# Side-chain replacements in a minibinder against an MmcQ/YjbR family protein

The target was an MmcQ/YjbR family DNA-binding protein, or possibly one domain of it. The site under study spanned helices, strands and adjoining loops, and the starting binder was a 70-residue helical miniprotein with an N-terminal loop.

Target sequence: MDRKELEEFIQTAYETEPDRPWAKYPDYLVFRHRKNKKWFALLMNVPANKLGLQGEEGLDIVNLKCDPVLVSSLCREPGFFPAYHMSKTKWISVALDGTVPEDQIRMLLDMSFEATREKNRH

Starting binder sequence: SWFDPGGSDDDDEDSRRDLEPLLRLVAESVEVVARTGDAPAAETARFFLEVIARAGLTDRFARVARRVRQ

In silico complex, binder last:
Amino acid sequence: MDRKELEEFIQTAYETEPDRPWAKYPDYLVFRHRKNKKWFALLMNVPANKLGLQGEEGLDIVNLKCDPVLVSSLCREPGFFPAYHMSKTKWISVALDGTVPEDQIRMLLDMSFEATREKNRH
Amino acid sequence: SWFDPGGSDDDDEDSRRDLEPLLRLVAESVEVVARTGDAPAAETARFFLEVIARAGLTDRFARVARRVRQ
Repeated sequence: MDRKELEEFIQTAYETEPDRPWAKYPDYLVFRHRKNKKWFALLMNVPANKLGLQGEEGLDIVNLKCDPVLVSSLCREPGFFPAYHMSKTKWISVALDGTVPEDQIRMLLDMSFEATREKNRH
Repeated sequence: SWFDPGGSDDDDEDSRRDLEPLLRLVAESVEVVARTGDAPAAETARFFLEVIARAGLTDRFARVARRVRQ
């Protein structure tokens, strides 16, 4: 799954439009809940060496909210990295270059969306 | 952390008790695989079951999975 496919999927599946909160980084997108304004997905293009890879070529990534218990387990897998520019205990970076299967990205996106939405307390 | 994620991440992130929804999502995907036999879905379920086991959550997952099957 590439970045363009992911953008279209998020807009359709969660019925939301992205924000571009940084004028200096016009290609960085934030998807957030309408009700509580919490982010559940952040799309960036970052130099590969910022993720511990070789080279300076840009890599499209998505940052997703991830329970701290799962972060270290996921980061042992190809295409998963400690979050770039966000809490490394509560977020994870996922490569959008085809390394991570589409269904894995969709599941993690659902987990992030559910973890950040307003909860009914009863 | 360079970016502020829209609400204070530090103030409102004590919802670790929310592991149940995550485990439920995985358990539901296992049930879909059982009904459909879809190979990509089975690979995804296997991946997350391994991630869950590596994180030490096997017993908790088993309890959630039993509730999903009921």

All structures and outcomes here were computed rather than measured, and real binding may differ. Each mutant was made from the best design so far, called the incumbent, and compared with it. Replacements always refer to binder residues.

## 1. S1P, D18A and V51I

The binder carrying S1P, D18A and V51I was predicted to fall far short of the starting design. Binder S1 had hydrogen-bonded to the backbone of target S87, D18 had grazed target K119, and V51 in helix 2 had rested on target L74. The mutant could not be placed reliably, leaving the responsible replacement unidentified.

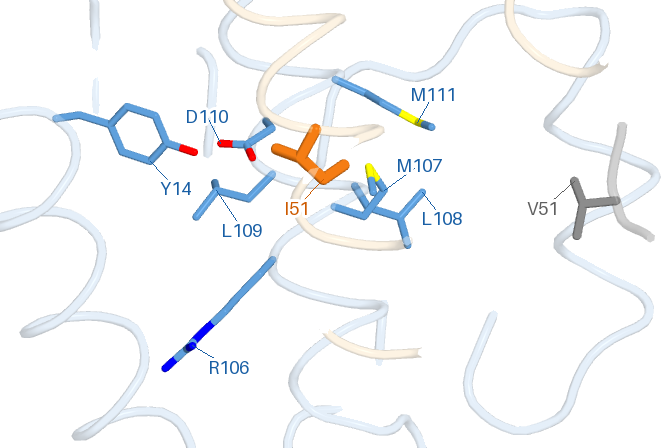
V51I, laid onto the earlier pose near target M107, L108 and M111, with the old side chain gray, the new one orange and target residues blue. Throughout, dashed lines are the polar contacts of just the one model drawn; some don't hold up in repeat predictions, and the text doesn't count them.

## 2. S1N, F3R and L57F

Together, S1N, F3R and L57F severely hindered predicted binding. In the binder's loop, F3 had nestled among target W22, Y28, W39, L42, M44 and H85, whereas arginine only brushed W39. Binder W2 took over some of those contacts, N1 moved to target H85, and F57 kept leucine's contact with target V69. Losing the phenyl ring may have contributed, but its effect was not isolated.

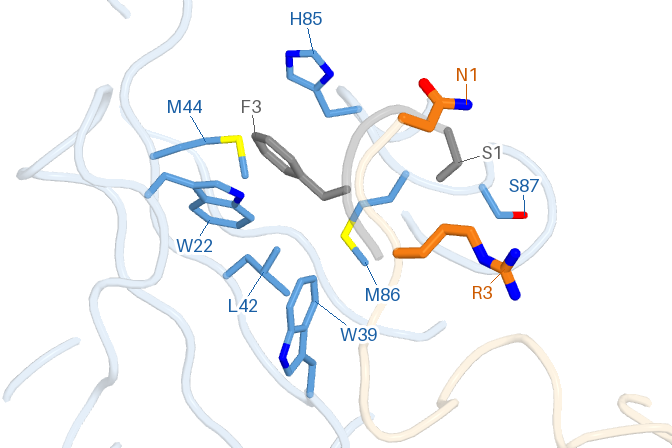
F3R and S1N beside target W22, W39, M44, H85 and M86.

## 3. G6M and F48W

The prediction for G6M with F48W was greatly impaired binding, with no dependable pose. Binder G6 had made only glancing contacts, but F48 in helix 2 had lain against target Q104, M107, L108 and M111. Tryptophan may have been too bulky there, or the loop may have needed glycine's flexibility.

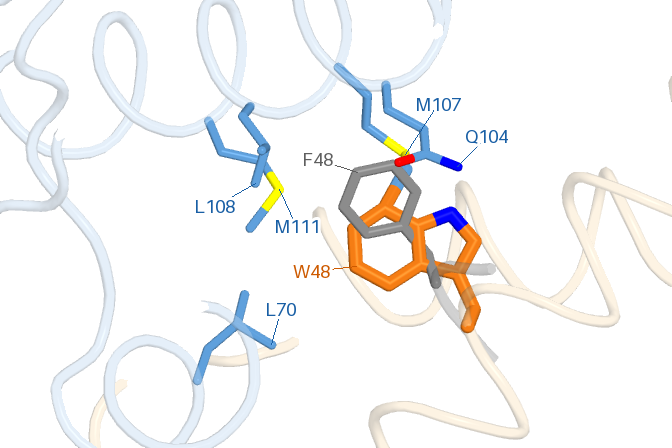
F48W with target L70, Q104, M107, L108 and M111.

## 4. P5K, F48S and R54M

The mutant with P5K, F48S and R54M was modelled as a badly compromised binder of uncertain placement. It gave up the proline that had touched target W39, M86 and W91, the ring of binder F48, and the arginine that had formed a salt bridge with target E77. Any of these losses could have mattered.

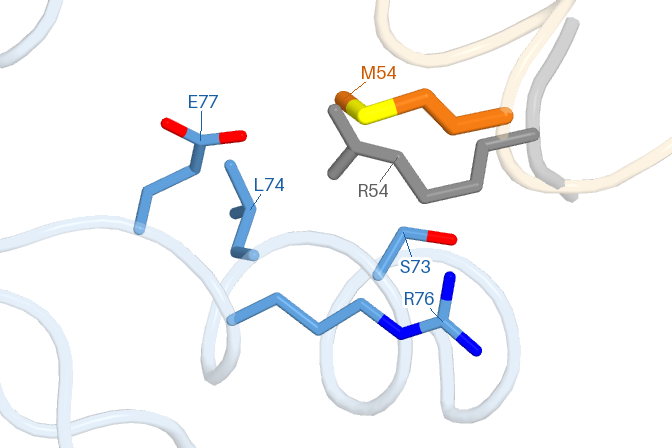
R54M with target S73, L74, R76 and E77.

## 5. F3K and L22P

With F3K and L22P, the binder was expected to underperform the incumbent by a wide margin, and no reliable complex emerged. Lysine introduced a charge where binder F3 had met a largely nonpolar pocket. Binder L22 had contacted target L70 and M111, and proline, which lacks a backbone hydrogen-bond donor, may also have distorted helix 1.

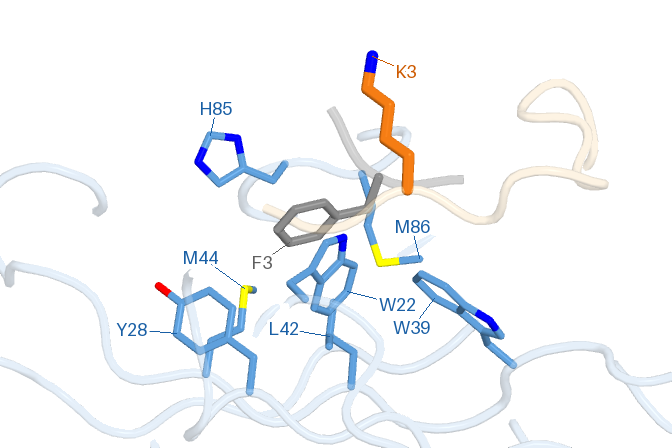
F3K laid onto the earlier pose, among target W22, Y28, W39, M44 and H85.

## 6. D4N, D12A and F48N

For this binder, D4N, D12A and F48N sharply hindered computed binding and left the pose unresolved. Neither aspartate had made substantial contact, so suspicion fell on the polar asparagine replacing a ring that had covered target M107, L108 and M111. Every mutant lacking binder F48 had fared badly, although none changed it alone.

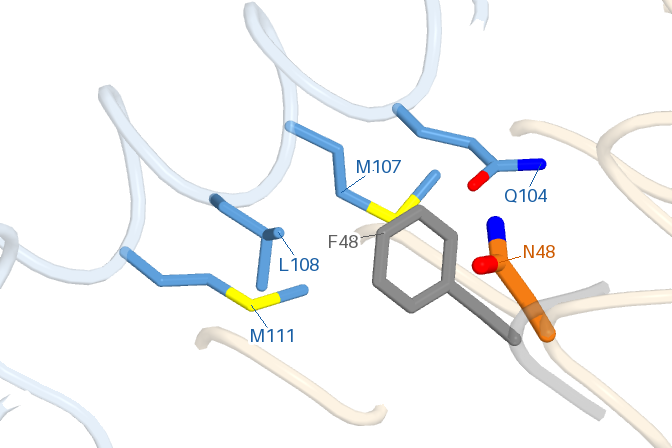
F48N with target Q104, M107, L108 and M111.

## 7. F3R and R16K

For F3R with R16K, the prediction was improved binding, and both were carried forward. Binder R3 again only grazed target W39, while position 16 had no steady contact before or after. The pose shifted, bringing binder W2 onto target W22 and binder D4 against target W39 and into a salt bridge with target R32. This rearrangement may have compensated for the lost ring, although mutant 2 showed that F3R was no general advantage.

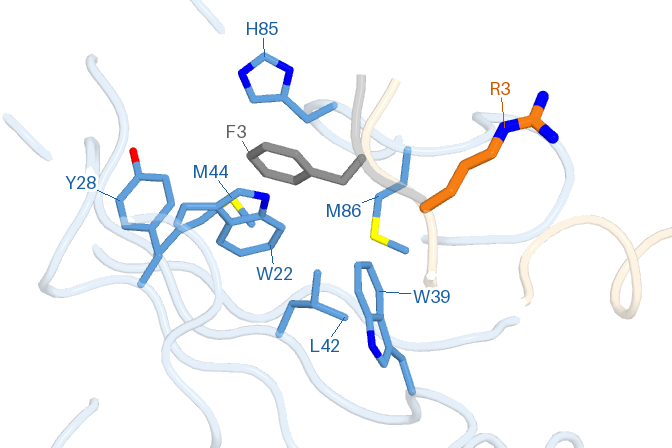
F3R with target W22, Y28, W39, L42, M44 and H85.

## 8. D18A

Mutant D18A behaved in the prediction as a severely compromised binder with no trustworthy pose. Binder D18, in helix 1, had held no steady contact with the target, so the contacts did not explain the result.

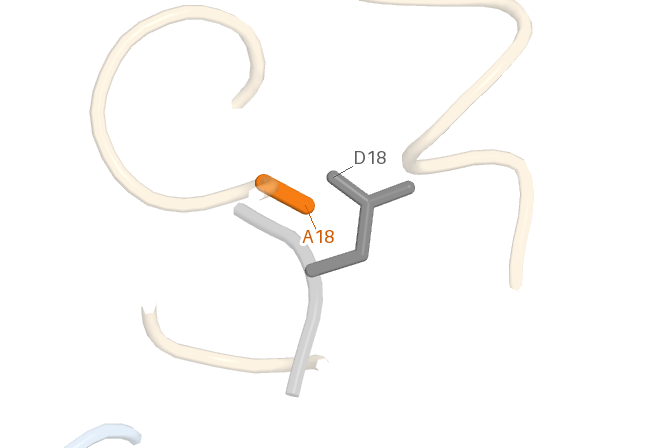
D18A laid onto the earlier pose, with no target residue near enough to draw.

## 9. E13D

The binder carrying E13D roughly matched the incumbent in predicted binding and was not retained. Glutamate in helix 1 had skimmed target K38 and K119, and the shorter aspartate made no lasting contact. Keeping the charge at a peripheral position apparently changed little.

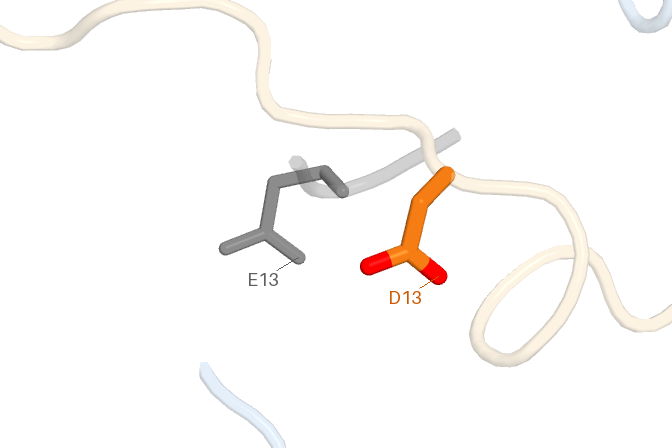
E13D, with the old binder laid onto the new pose and no target residue near enough to draw.

## 10. W2L, D4Y and R17H

Together, W2L, D4Y and R17H were about neutral for predicted binding, and the incumbent stayed. Leucine lost most of tryptophan's contact with target W22, Y25 and H85, while the salt bridges from binder D4 to target R32 and binder R17 to target D67 disappeared. In the shifted pose, binder Y4 lay against target M86, perhaps offsetting some of the loss.

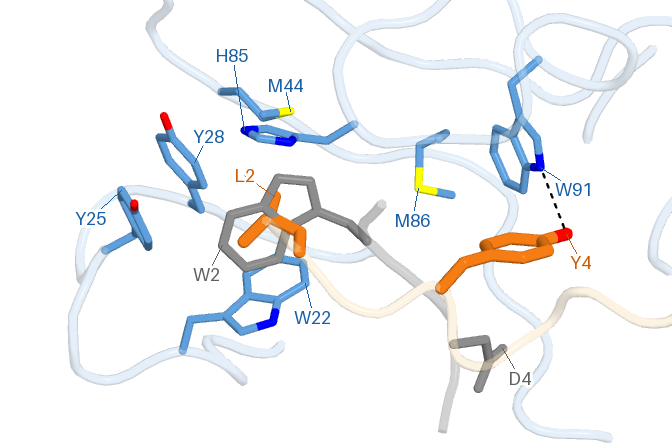
D4Y and W2L near target W22, Y25, H85 and M86, with the old binder laid onto the new pose.

## 11. R3F and P21A

The computed result for R3F with P21A was greatly impaired binding. The pose shifted, the restored phenylalanine found no steady partner, and alanine lost proline's contact with target E114. Binder W2 and D4 also let go of target W22, R32 and W39. The loop seemed to have abandoned one arrangement without recovering the other.

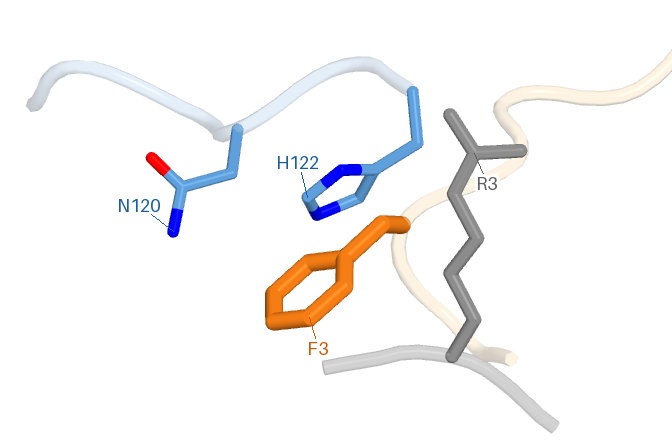
R3F near target N120 and H122, with the old binder laid onto the new pose.

## 12. R3F, D18A and P40R

The mutant with R3F, D18A and P40R was modelled as an improved binder and became the incumbent. In a shifted pose, binder F3 returned to target W22, Y28, L42, M44 and H85. Binder A18 settled against target C66 and M111, a surface plausibly better suited to a methyl group than a carboxylate. Salt bridges formed from binder R40 in helix 2 to target D103, and from binder D12 to target K90.

Because D18A had fared badly alone, as had R3F alongside P21A, the benefit probably depended on the combination or on P40R, which was not tested separately.

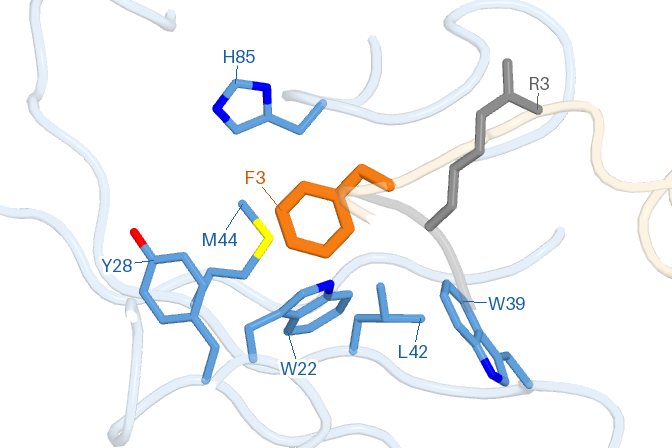
R3F among target W22, Y28, L42, M44 and H85, with the old binder laid onto the new pose.

## 13. P21A

The binder carrying P21A alone was predicted to outperform the incumbent and took its place. Proline had touched target E114, whereas alanine met target M111. Binder S15 gained a hydrogen bond to the backbone of target C66, although binder L22 lost contact with target M107. Alanine may have let helix 1 seat more favorably, a benefit that, given mutant 11, seemed to depend on the surrounding sequence.

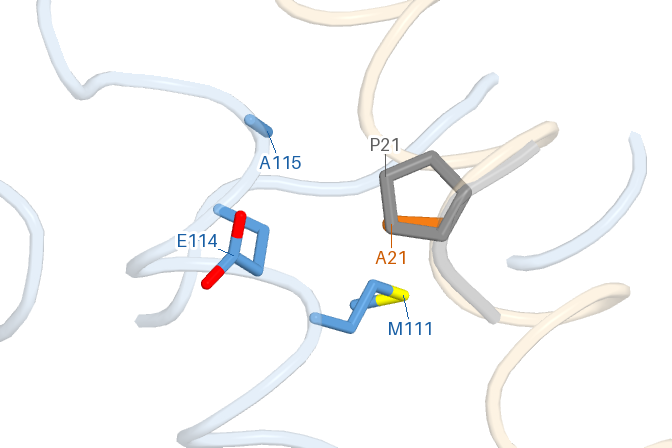
P21A with target M111, E114 and A115.

## 14. L57G

For this binder, L57G hindered predicted binding. Leucine in helix 3 had lightly touched target V69 and L70, and glycine made no steady contact. A new salt bridge from binder R60 to target D67 did not make up the difference. Since little direct contact was lost, glycine may instead have loosened the binder's fold.

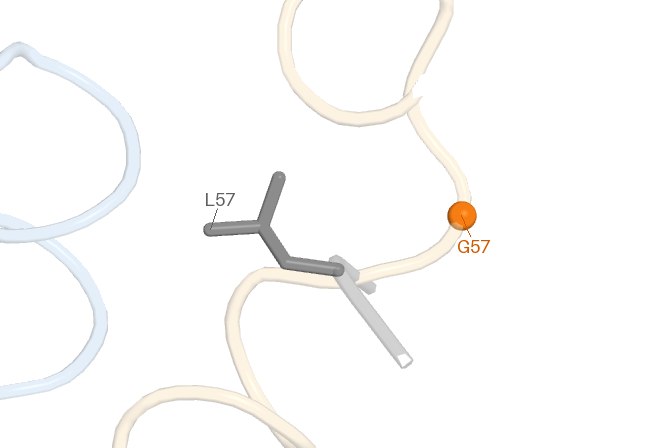
L57G, with the old binder laid onto the new pose and no target residue within drawing range.

## 15. D11V and L22G

The prediction for D11V with L22G was impaired binding. Valine gave up aspartate's salt bridge and hydrogen bond with target K65, while glycine lost target L70 and scarcely reached target M111. Binder S15 also lost its hydrogen bond to target C66. Helix 1 thus shed both polar and nonpolar contacts, whose costs could not be separated.

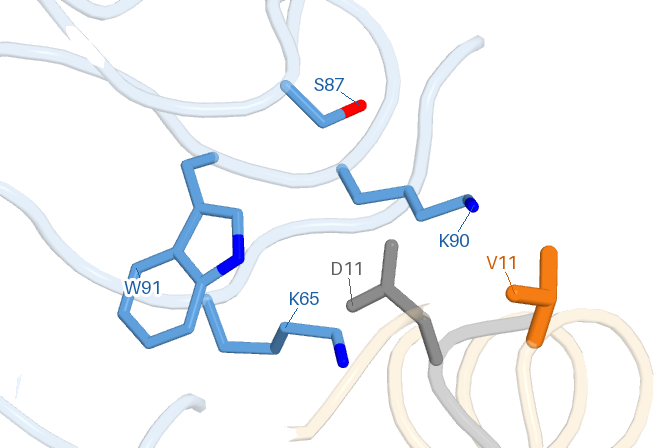
D11V with target K65, S87, K90 and W91.

## 16. L19A

Mutant L19A was modelled as about equivalent to the incumbent and was not kept. Alanine in helix 1 still touched target D67 but no longer reached target L70. Binder L57 closed onto target V69 and L70, possibly making up for the smaller side chain.

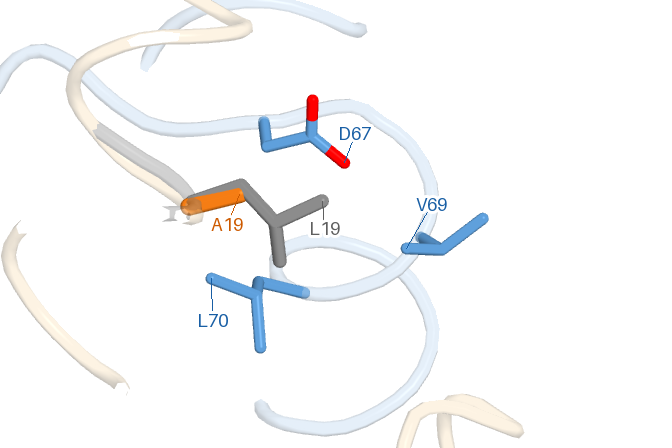
L19A with target D67, V69 and L70.

## 17. F47L

With F47L, the binder approximately matched the incumbent in expected binding, so the incumbent remained. Leucine in helix 2 preserved contact with target E77 and Q104 but lost target L74 and F80. The ring's extra reach appeared dispensable.

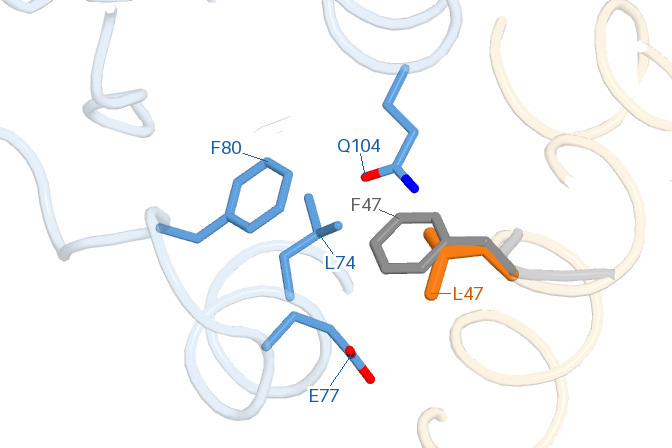
F47L with target L74, E77, F80 and Q104.

## 18. D10A, A18G and L19F

In combination, D10A, A18G and L19F hindered computed binding. Binder position 10 lost its salt bridge with target K38, and position 18 its close fit against target C66 and M111. Binder F19 retained leucine's partners, target D67 and L70, but the hydrogen bond from binder S15 vanished. Lost charge pairing, glycine's flexibility or phenylalanine's bulk could each have unsettled helix 1.

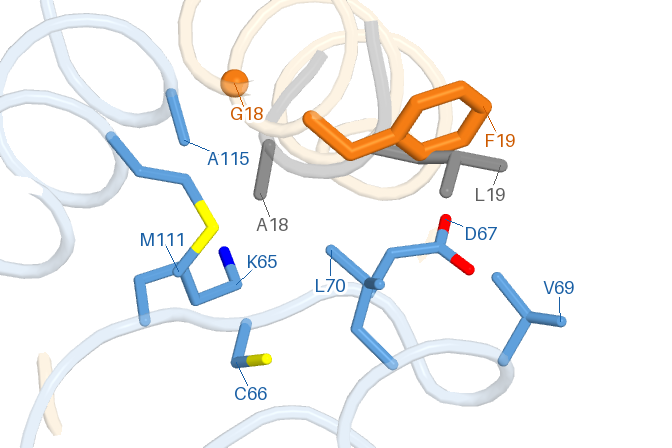
A18G and L19F with target C66, D67, L70, M111 and A115.

## 19. W2F, F3L and P5D

For W2F, F3L and P5D, predicted binding was essentially unaltered, and none was adopted. Binder F2 kept target Y25 and H85. Binder L3 held target W22, M44 and H85 but lost Y28, L42 and the backbone hydrogen bond to H85. Of proline's partners, aspartate retained only target W39. Partial filling of the pocket apparently sufficed.

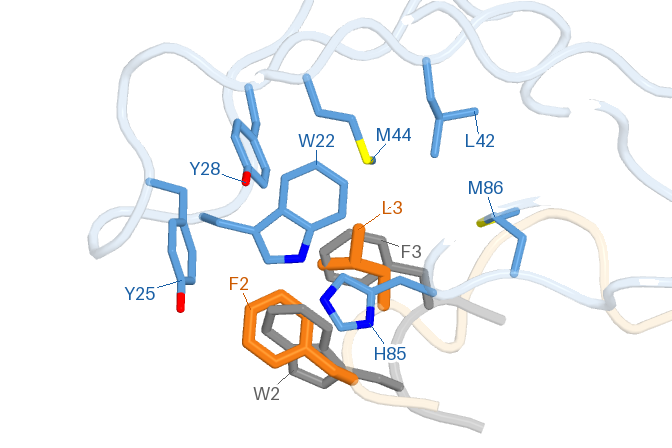
F3L and W2F with target W22, Y25, Y28, M44 and H85.

## What the predictions favored

The best design was mutant 13, predicted to bind far better than the start. It carried R16K, D18A, P21A and P40R, with phenylalanine restored at position 3.

Final binder sequence: SWFDPGGSDDDDEDSKRALEALLRLVAESVEVVARTGDARAAETARFFLEVIARAGLTDRFARVARRVRQ

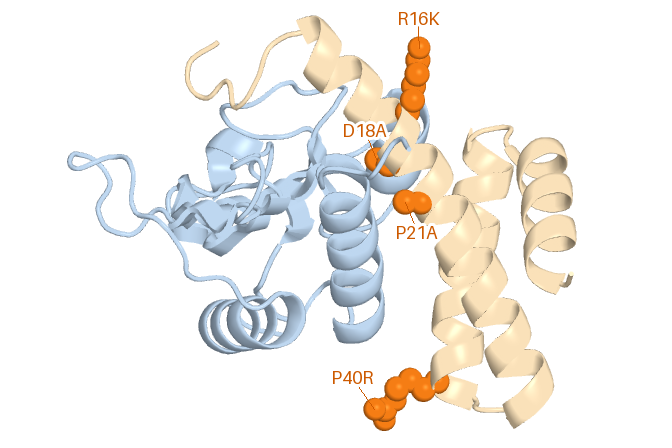
The final complex, with the target pale blue, the binder pale orange and side chains that differ from the start as orange spheres.

Along binder helix 1, the predictions favored an acidic stretch followed by a nonpolar face. Binder D10, D11, D12 and D14 paired with target lysines K38, K65 and K90, and binder S15 hydrogen-bonded to target C66. Small alanines at binder positions 18 and 21 and leucines at 22 and 25 then gathered around target M111. Both alanines depended on context, having also appeared in much poorer mutants.

In helix 2, the favored design kept F48 against target Q104, M107 and L108, V51 against target L74, and R54 paired with target E77. Binder R40 arrived with an improvement, but its salt bridge was not among the final contacts. In the loop, a hydrophobic residue at binder position 3 suited the pocket around target W22, M44 and H85, although arginine was accommodated in another pose.

Smaller nonpolar side chains were tolerated at binder positions 2, 3, 19 and 47. The predictions disfavored glycine at 57 and, on the evidence of combined replacements only, glycine at 18, glycine or proline at 22, loss of the acids at 10 and 11, and tryptophan or small polar residues at 48.